# Substitutions in a nanobody modelled against a mycobacterial cupin domain-containing protein

The starting design was a nanobody (VHH) that sat across a helix and neighbouring loops of its target, a cupin domain-containing protein from Mycobacteriaceae. All structures and binding effects described here were computed, not measured.

Target sequence: MLVEKNPTTGRTVDLLGFAIEFLTPLDDDDQDFATMRGRIPAGGYIPLHAHDETESFLLESGSLQVLRIDADDNHQWVTAQPGDYVHIPNNVPHALHNPGTTDAVQLIGGTPRLARFLRDAATPDDAPVEWSFADGAARMQQTAERYGYWLASPAENQRYGITL

Starting nanobody: QVQLVESGGGLVQAGGSLRLSCAASGFTFKILTMRWYRQAPGKEREWVAAIDSSDDETYYADSVKGRFTISRDNAKNTVYLQMNSLKPEDTAVYYCNVFVKPRGSRIQQYWGQGTQVTVSA

Structure prediction before any mutation:
């Protein structure tokens, strides 16, 4: 294997309307780090969740808000601009919102397990034509349960203005 | 301190039924999603069912859908798994699970010690 500039596997998946491009291989058992590029459409939300895998991202373009919840359950949407770096420690609840009018593009670093979760939760390559948003939501929930990931309830998301 | 105690496991013939219980304490039971997992010998622990706190919506793994029913009794802080039409493939240790969000803290997972279910042919 060689050092490569701007590598990509060329594989992109759809995760309830969000595009995830896998930049590093998912099937290399010797890798302990995964890199992905995410696109969050204008107005989009990634709902409140947590997982044991630590995650970081760099915002490449657009604007992105990150939900931060403090020790007293007070919250703040913190804005990231292009060039900003966000670190999400393991099992810390977080949510994302694109308040802008263009895609928010983020370079995501995490573990290979997190990357496999995104692959497994995404719309199947062989999904039927009638594949609905409800089918995607059910797959997301079932995959999160299999991986042991915490997804906040609809009521808890609504508390922060996130409609599922 | 969070505690989960499973009971109701046992030996049953294929086609039979069992009802598992999980008594919970040390957290506000009615606002949290409760889950059942299982682990067969030599296999990874797998998710079986979940029941959320809002509207009591239920979710099931494909392998048990239509045969197993998860339910909860908030007055008794207890979650149940009714297992019908049992198959030898359902043989496993069954675990109760809860995710708890402490103030200012990371999400924590808690597991019971498990209850053995054995389904004979």
């Amino acid at each position: 294997m060689l050092v490569e500039k701007n590598p990509t596997t060329g594989r992109t998946v759809d995760l309830l309307g969000f595009a995830i491009e896998f930049l590093t291989p998912l099937d290399d058992d010797d890798q302990d780090f995964a890199t992905m590029r995410g696109r969050i459409p204008a107005g989009g939300y990634i709902p409140l969740h947590a997982h044991d895998e630590t995650e970081s991202f760099l915002l490449e373009s657009g604007s992105l808000q990150v939900l931060r919840i403090d020790a007293d359950d007070n919250h703040q949407w913190v804005t990231a601009q292009p060039g900003d770096y966000v670190h999400i420690p393991n099992n810390v609840p977080h949510a994302l919102h694109n308040p802008g009018t263009t895609d928010a593009v983020q370079l995501i670093g995490g573990t290979p397990r997190l990357a496999r979760f995104l692959r497994d939760a995404a719309t199947p390559d062989d999904a039927p034509v009638e594949w609905s948003f409800a089918d995607g939501a059910a797959r997301m929930q079932q995959t999160a349960e299999r991986y042991g990931y915490w997804l906040a309830s609809p009521a808890e998301n609504q508390r922060y203005g996130i409609t599922l | 301190q969070v505690q989960l105690v499973e009971s109701g496991g046992g030996l049953v013939q294929a086609g039979g039924s069992l009802r598992l219980s999980c008594a919970a304490s040390g957290f506000t039971f009615k606002i949290l999603t409760m889950r059942w997992y299982r682990q067969a010998p030599g296999k990874e622990r797998e998710w079986v069912a979940a029941i959320d706190s809002s509207d009591d919506e239920t979710y099931y793994a494909d392998s048990v859908k239509g045969r197993f029913t998860i339910s909860r009794d908030n007055a008794k802080n207890t979650v149940y798994l009714q297992m019908n039409s049992l198959k030898p493939e359902d043989t496993a240790v069954y675990y109760c699970n809860v995710f708890v969000k402490p103030r200012g803290s990371r999400i924590q997972q808690y597991w019971g010690q498990g209850t053995q279910v054995t389904v004979s042919a």

Residues are numbered sequentially along each chain, without an antibody numbering scheme. Binder R35, Y37, W47 and A50 gathered around E145 on the target helix, with R35 forming a salt bridge, while binder Y59 lay against target Q141. From the binder's CDR3, F99 covered the target's G148–W150 loop, K101 paired with target D73, and R106 and I107 ran along the target's N90–P93 loop. Each candidate was made from, and compared with, the best design so far, termed the parent sequence.

(1) When F99->N was modelled, the complex was greatly destabilized. The phenylalanine in CDR3 had rested on target G148, Y149 and W150, whereas the asparagine variant could not be placed reliably on the target. A small polar amide probably could not replace a ring on this aromatic surface. The parent sequence was kept.

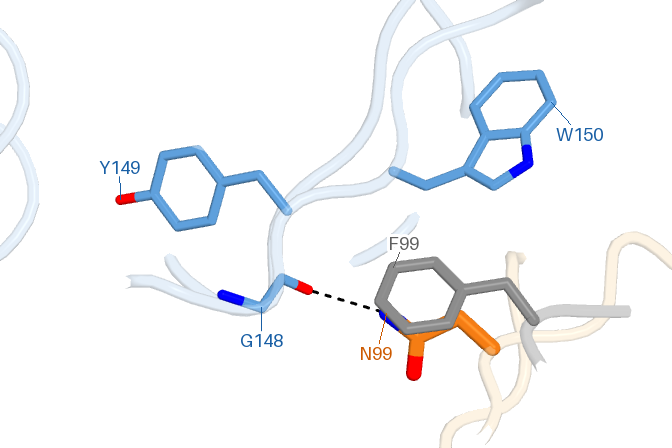
F99->N beside target G148, Y149 and W150, with the old side chain gray, the new one orange and target residues blue. In every panel, a dashed line is a polar contact in that particular model; the text goes by what most predictions agree on, which may be fewer bonds.

(2) Under F29->Y + I107->V, predicted binding was better. Position 29 in CDR1 made no stable target contact with either ring. In CDR3, the smaller valine preserved the isoleucine's packing on target A50, P93 and W150 and its backbone hydrogen bond to N91. Elsewhere, binder L32 settled on target W150 and binder S54 bonded to target S153, suggesting a subtle reseating that could not be assigned to either substitution. Both were carried forward.

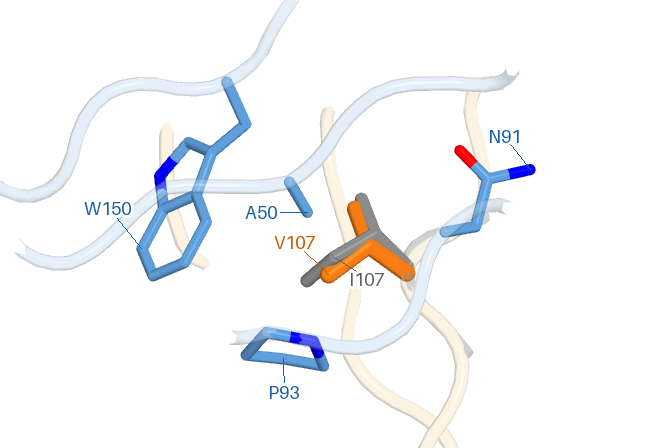
I107->V among target A50, N91, P93 and W150.

(3) With D52->Y adopted, the binder was predicted to hold the target more tightly. The CDR2 aspartate had only grazed target S153. Tyrosine packed against that residue and hydrogen-bonded to target Q141 and the L151 backbone. Its long ring and polar tip apparently spanned a gap that aspartate could not, and Y52 entered the parent sequence.

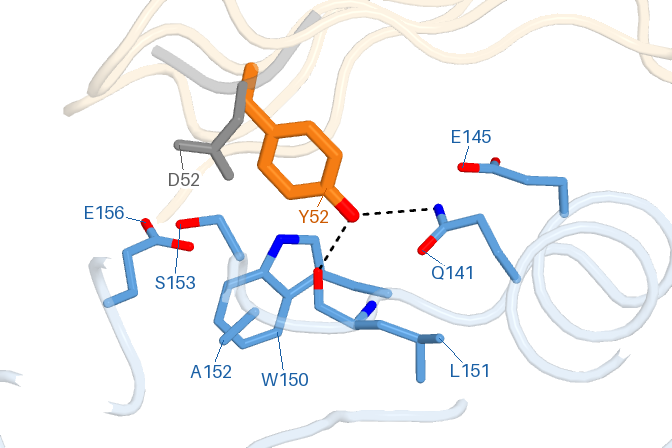
D52->Y with target Q141, L151, S153 and their neighbours.

(4) In terms of predicted binding, Y59->F + G104->I + S105->F was a step backward. F59 in CDR2 still lay against target Q141. In CDR3, I104 lost glycine's light contact with target D70 and A71, while F105 packed on D70, A71 and V92, where serine had merely brushed the surface. Bulky nonpolar groups may have suited this partly acidic edge poorly, but no substitution was isolated, and none was kept.

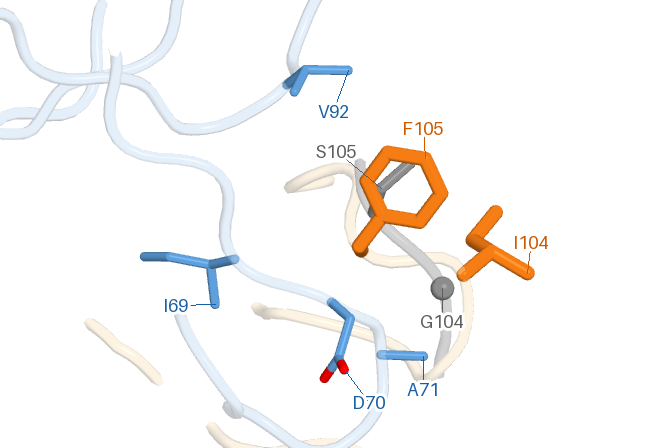
S105->F and G104->I near target I69, D70, A71 and V92.

(5) In the S54->D variant, computed recognition of the target improved. The CDR2 serine had rested against target E156, and the aspartate instead hydrogen-bonded to target S153. That bond seemingly outweighed the cost of placing a negative charge near E156. D54 was retained.

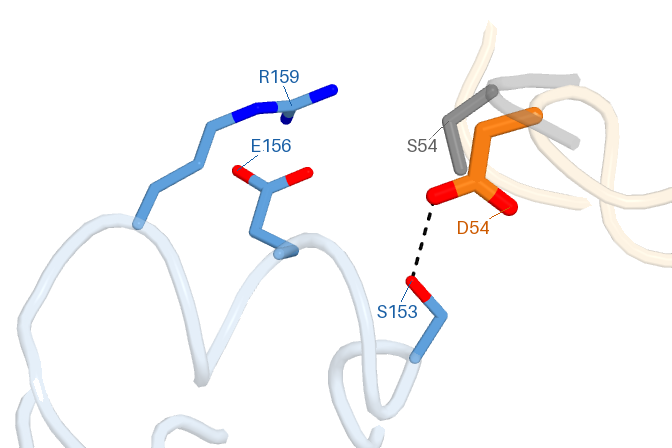
S54->D near target S153, E156 and R159.

(6) Modelling L32->I + Y59->E + F99->V gave a much less stable complex. I32 in CDR1 still met target W150, and E59 still met Q141. V99, however, lost the ring's packing on target Y149 and scarcely reached W150, while binder Y52 slipped from target L151 and S153. Loss of the ring at 99 was a plausible cause, as in candidate 1, although the other substitutions may have contributed. The set was discarded.

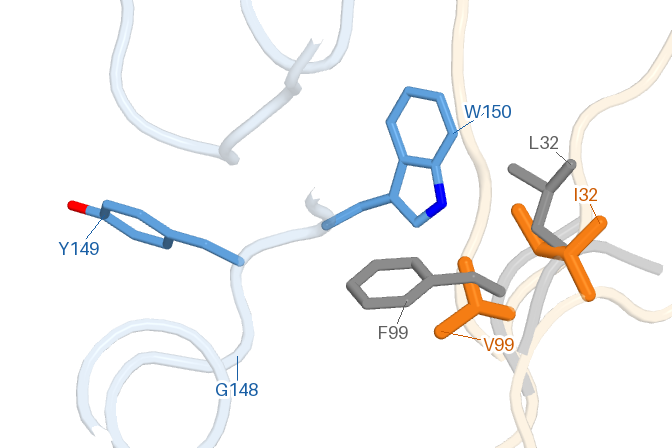
F99->V and L32->I beside target G148, Y149 and W150.

(7) Under Y52->S + Y59->L + G104->P, binding was predicted to be far worse. S52 kept none of tyrosine's contacts with target Q141, L151 and S153. L59 remained on Q141, and P104 pressed on target A71 and D73, which glycine had only skimmed. Removing the tyrosine at 52 probably mattered, though proline may also have constrained CDR3. The parent sequence stood.

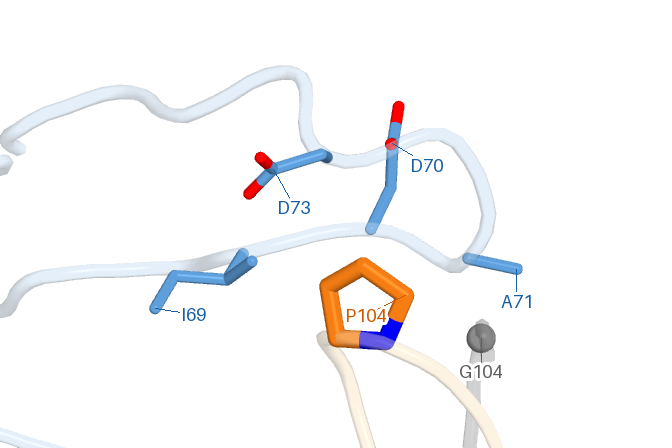
G104->P near target I69, D70, A71 and D73, with the old binder superposed on the new pose.

(8) Once K30->R + F99->H + Q108->E was introduced, the binder was expected to bind more tightly. R30 in CDR1, like the lysine, formed a salt bridge with target E156 while lying near the positive R159. Neither residue at 108 in CDR3 engaged the target consistently. H99 gave up packing on target Y149 but stayed on W150 and gained a hydrogen bond to the G148 backbone. A ring that can also donate a hydrogen bond plausibly suited this loop, although its effect was not isolated. All three were carried forward.

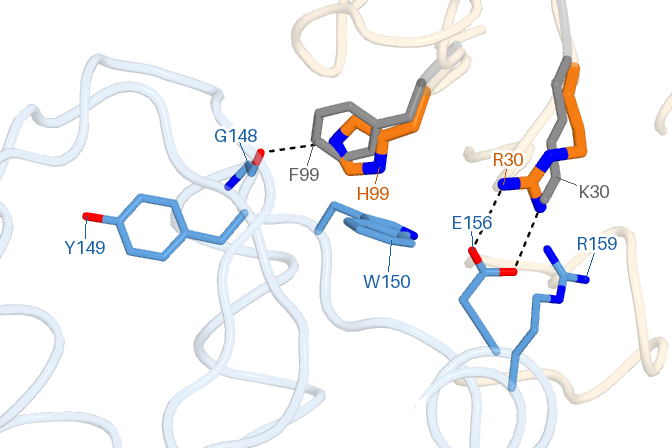
F99->H and K30->R with target G148, Y149, W150, E156 and R159.

(9) For predicted binding, G104->S was neither a gain nor a loss. Glycine had brushed target A71, and serine brushed D70 and A71, consistent with a peripheral position that tolerated a small side chain. It was not adopted.

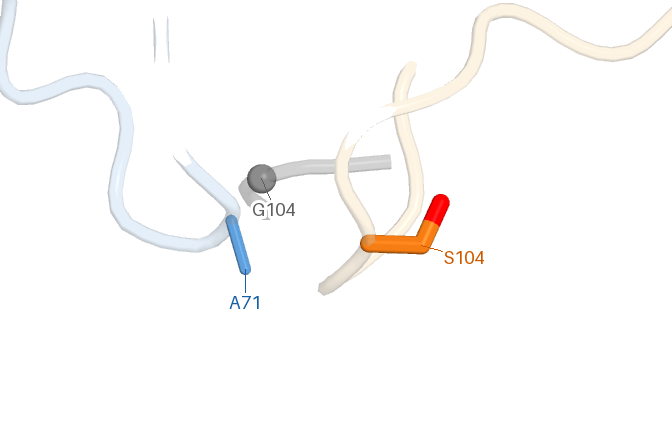
G104->S near target A71, with the old binder superposed on the new pose.

(10) In the P102->L variant, modelled recognition roughly equalled that of the parent sequence. Neither residue at this CDR3 position held a contact with the target. Shifts elsewhere, including a hydrogen bond from binder Y29 to target D73, brought no net benefit, and the parent sequence was unchanged.

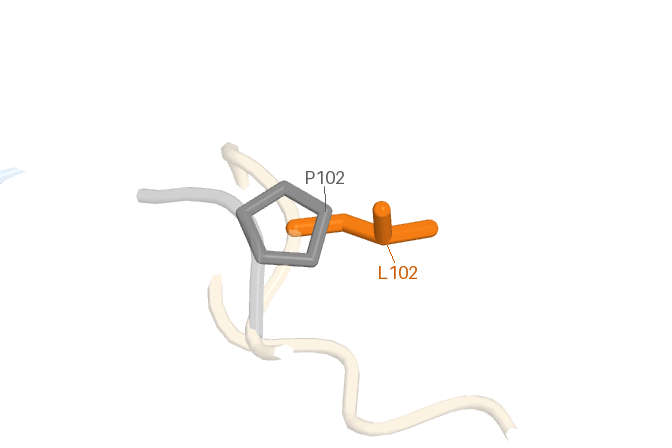
P102->L, with no target residue close enough to be drawn.

(11) When K101->L was modelled, the complex was essentially unaffected. Leucine kept lysine's packing on target P93 but gave up the salt bridge to D73. That pair apparently contributed little, as is common for salt bridges exposed to water. The parent sequence was again kept.

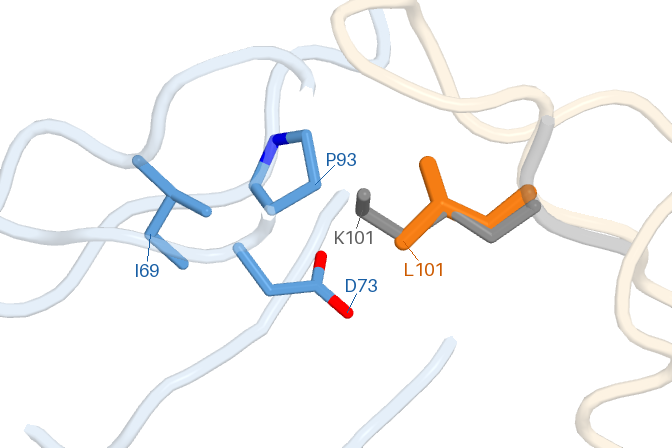
K101->L near target I69, D73 and P93.

(12) Under K101->L + P102->L + G104->S + S105->N, predicted binding was better. L101 lost the salt bridge to target D73 and only grazed P93, while L102 and S104 made no lasting contact. N105 hydrogen-bonded to the backbone of target I69, where serine had only brushed P93, and binder E108 gained a bond to target N91. The first three substitutions had each been neutral alone, which pointed to N105, although a joint effect on loop shape remained possible. All four joined the parent sequence.

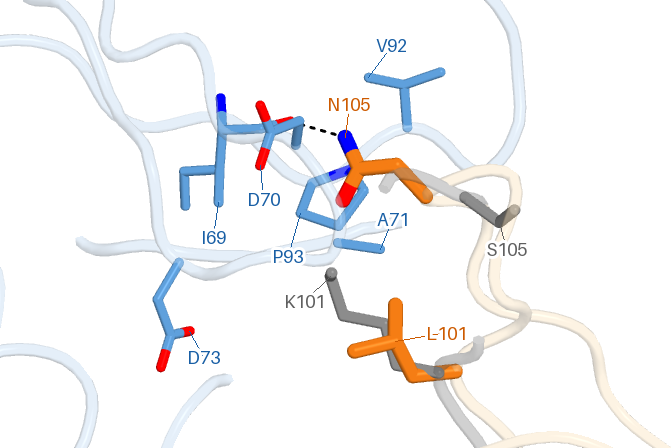
S105->N and K101->L with target I69, D73, P93 and their neighbours.

(13) With Y52->G + D54->F in place, the binder was predicted to bind far more loosely. Glycine abandoned tyrosine's contacts with target Q141, L151 and S153. F54 packed on target E156 and R159 but forfeited aspartate's bond to S153. The new packing evidently did not make up for the polar network lost from CDR2, and neither substitution was kept.

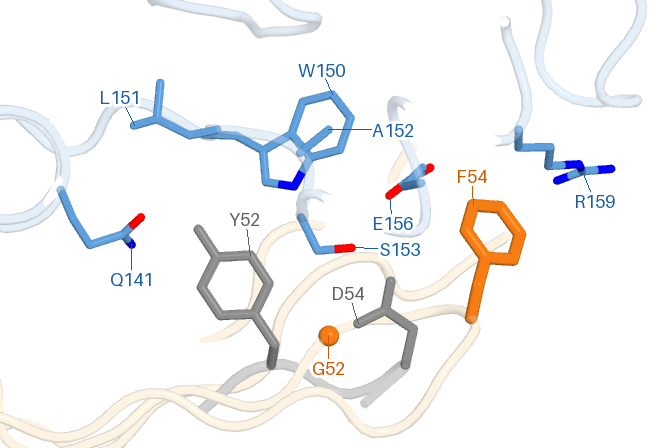
Y52->G and D54->F near target Q141, L151, S153, E156 and R159.

(14) In computed binding, Y52->S + N105->G fell behind the parent sequence. S52 hydrogen-bonded to target S153 but no longer reached Q141 or L151. G105 lost the bond to the target I69 backbone, and binder H99 lost its bond to target G148. Either shortened side chain could have been responsible, and both were dropped.

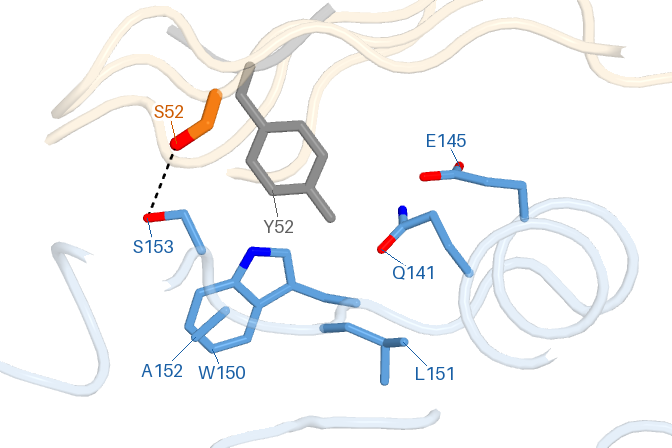
Y52->S near target Q141, L151, S153 and their neighbours.

(15) In the Y52->E variant, predicted recognition was much poorer. Glutamate made only glancing contact with target L151 and reproduced none of tyrosine's hydrogen bonds. A flexible acid presumably filled the site badly, and may have been repelled by target E145 and E156. Y52 was retained.

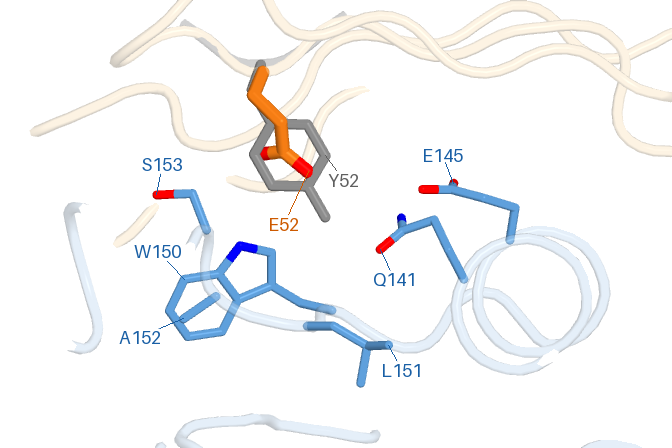
Y52->E near target Q141, E145, L151 and S153.

(16) When Y52->D was modelled, restoring the starting residue, the complex was strongly destabilized. Aspartate packed on target S153 without bonding to Q141 or L151, and binder Q109 lost its hold on target G148. This single substitution mirrored candidate 3 and supported the need for tyrosine's reach. The parent sequence stood.

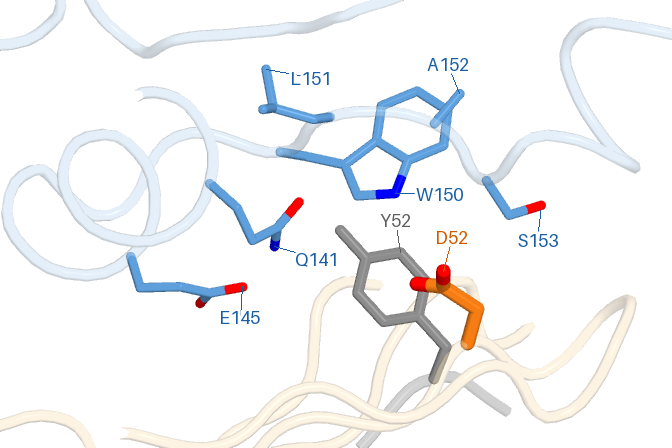
Y52->D near target Q141, E145, L151 and S153.

(17) Under R106->K, predicted binding was about the same. Like the CDR3 arginine, lysine bonded to the target N90 backbone and packed on N91. It added a bond to the N90 side chain and contact with V92, without evident benefit. Either long basic residue appeared to serve, and R106 was kept.

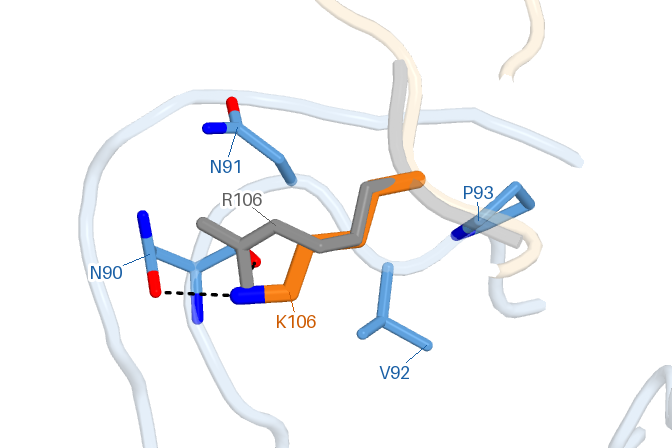
R106->K along target N90, N91, V92 and P93.

The best design overall was candidate 12, which had a confidently modelled interface and was predicted to bind far better than the starting design.

Final nanobody: QVQLVESGGGLVQAGGSLRLSCAASGFTYRILTMRWYRQAPGKEREWVAAIYSDDDETYYADSVKGRFTISRDNAKNTVYLQMNSLKPEDTAVYYCNVHVLLRSNRVEQYWGQGTQVTVSA

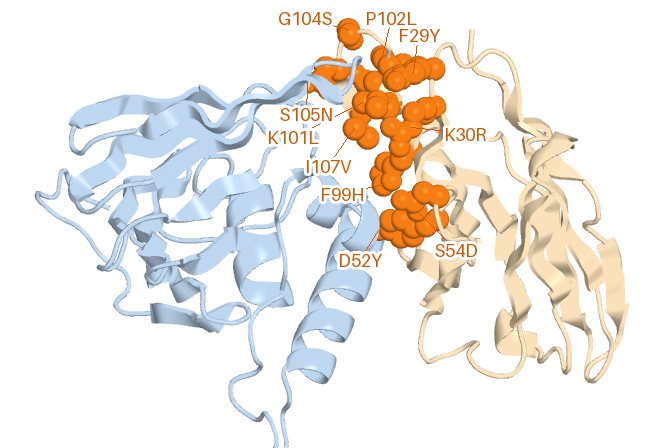
The final complex, with the target pale blue, the binder pale orange and side chains that differ from the start shown as orange spheres.

The predictions favored a binder that enclosed target E145 with R35, Y37 and W47, and surrounded target W150 with L32, a ring at 99 and a branched nonpolar residue at 107. The clearest requirement was tyrosine at binder position 52, linking target Q141, L151 and S153, followed by aspartate at 54 to bond with S153. The favored designs also carried histidine at 99 and asparagine at 105, each bonding to target backbone, although both arrived with other substitutions. Arginine or lysine served at 30, facing target E156, and at 106, facing target N90, while positions 101, 102 and 104 tolerated the single changes tried. The predictions argued against small or acidic residues at 52, against losing the ring at 99 and, less certainly, against bulky nonpolar residues at 104 and 105.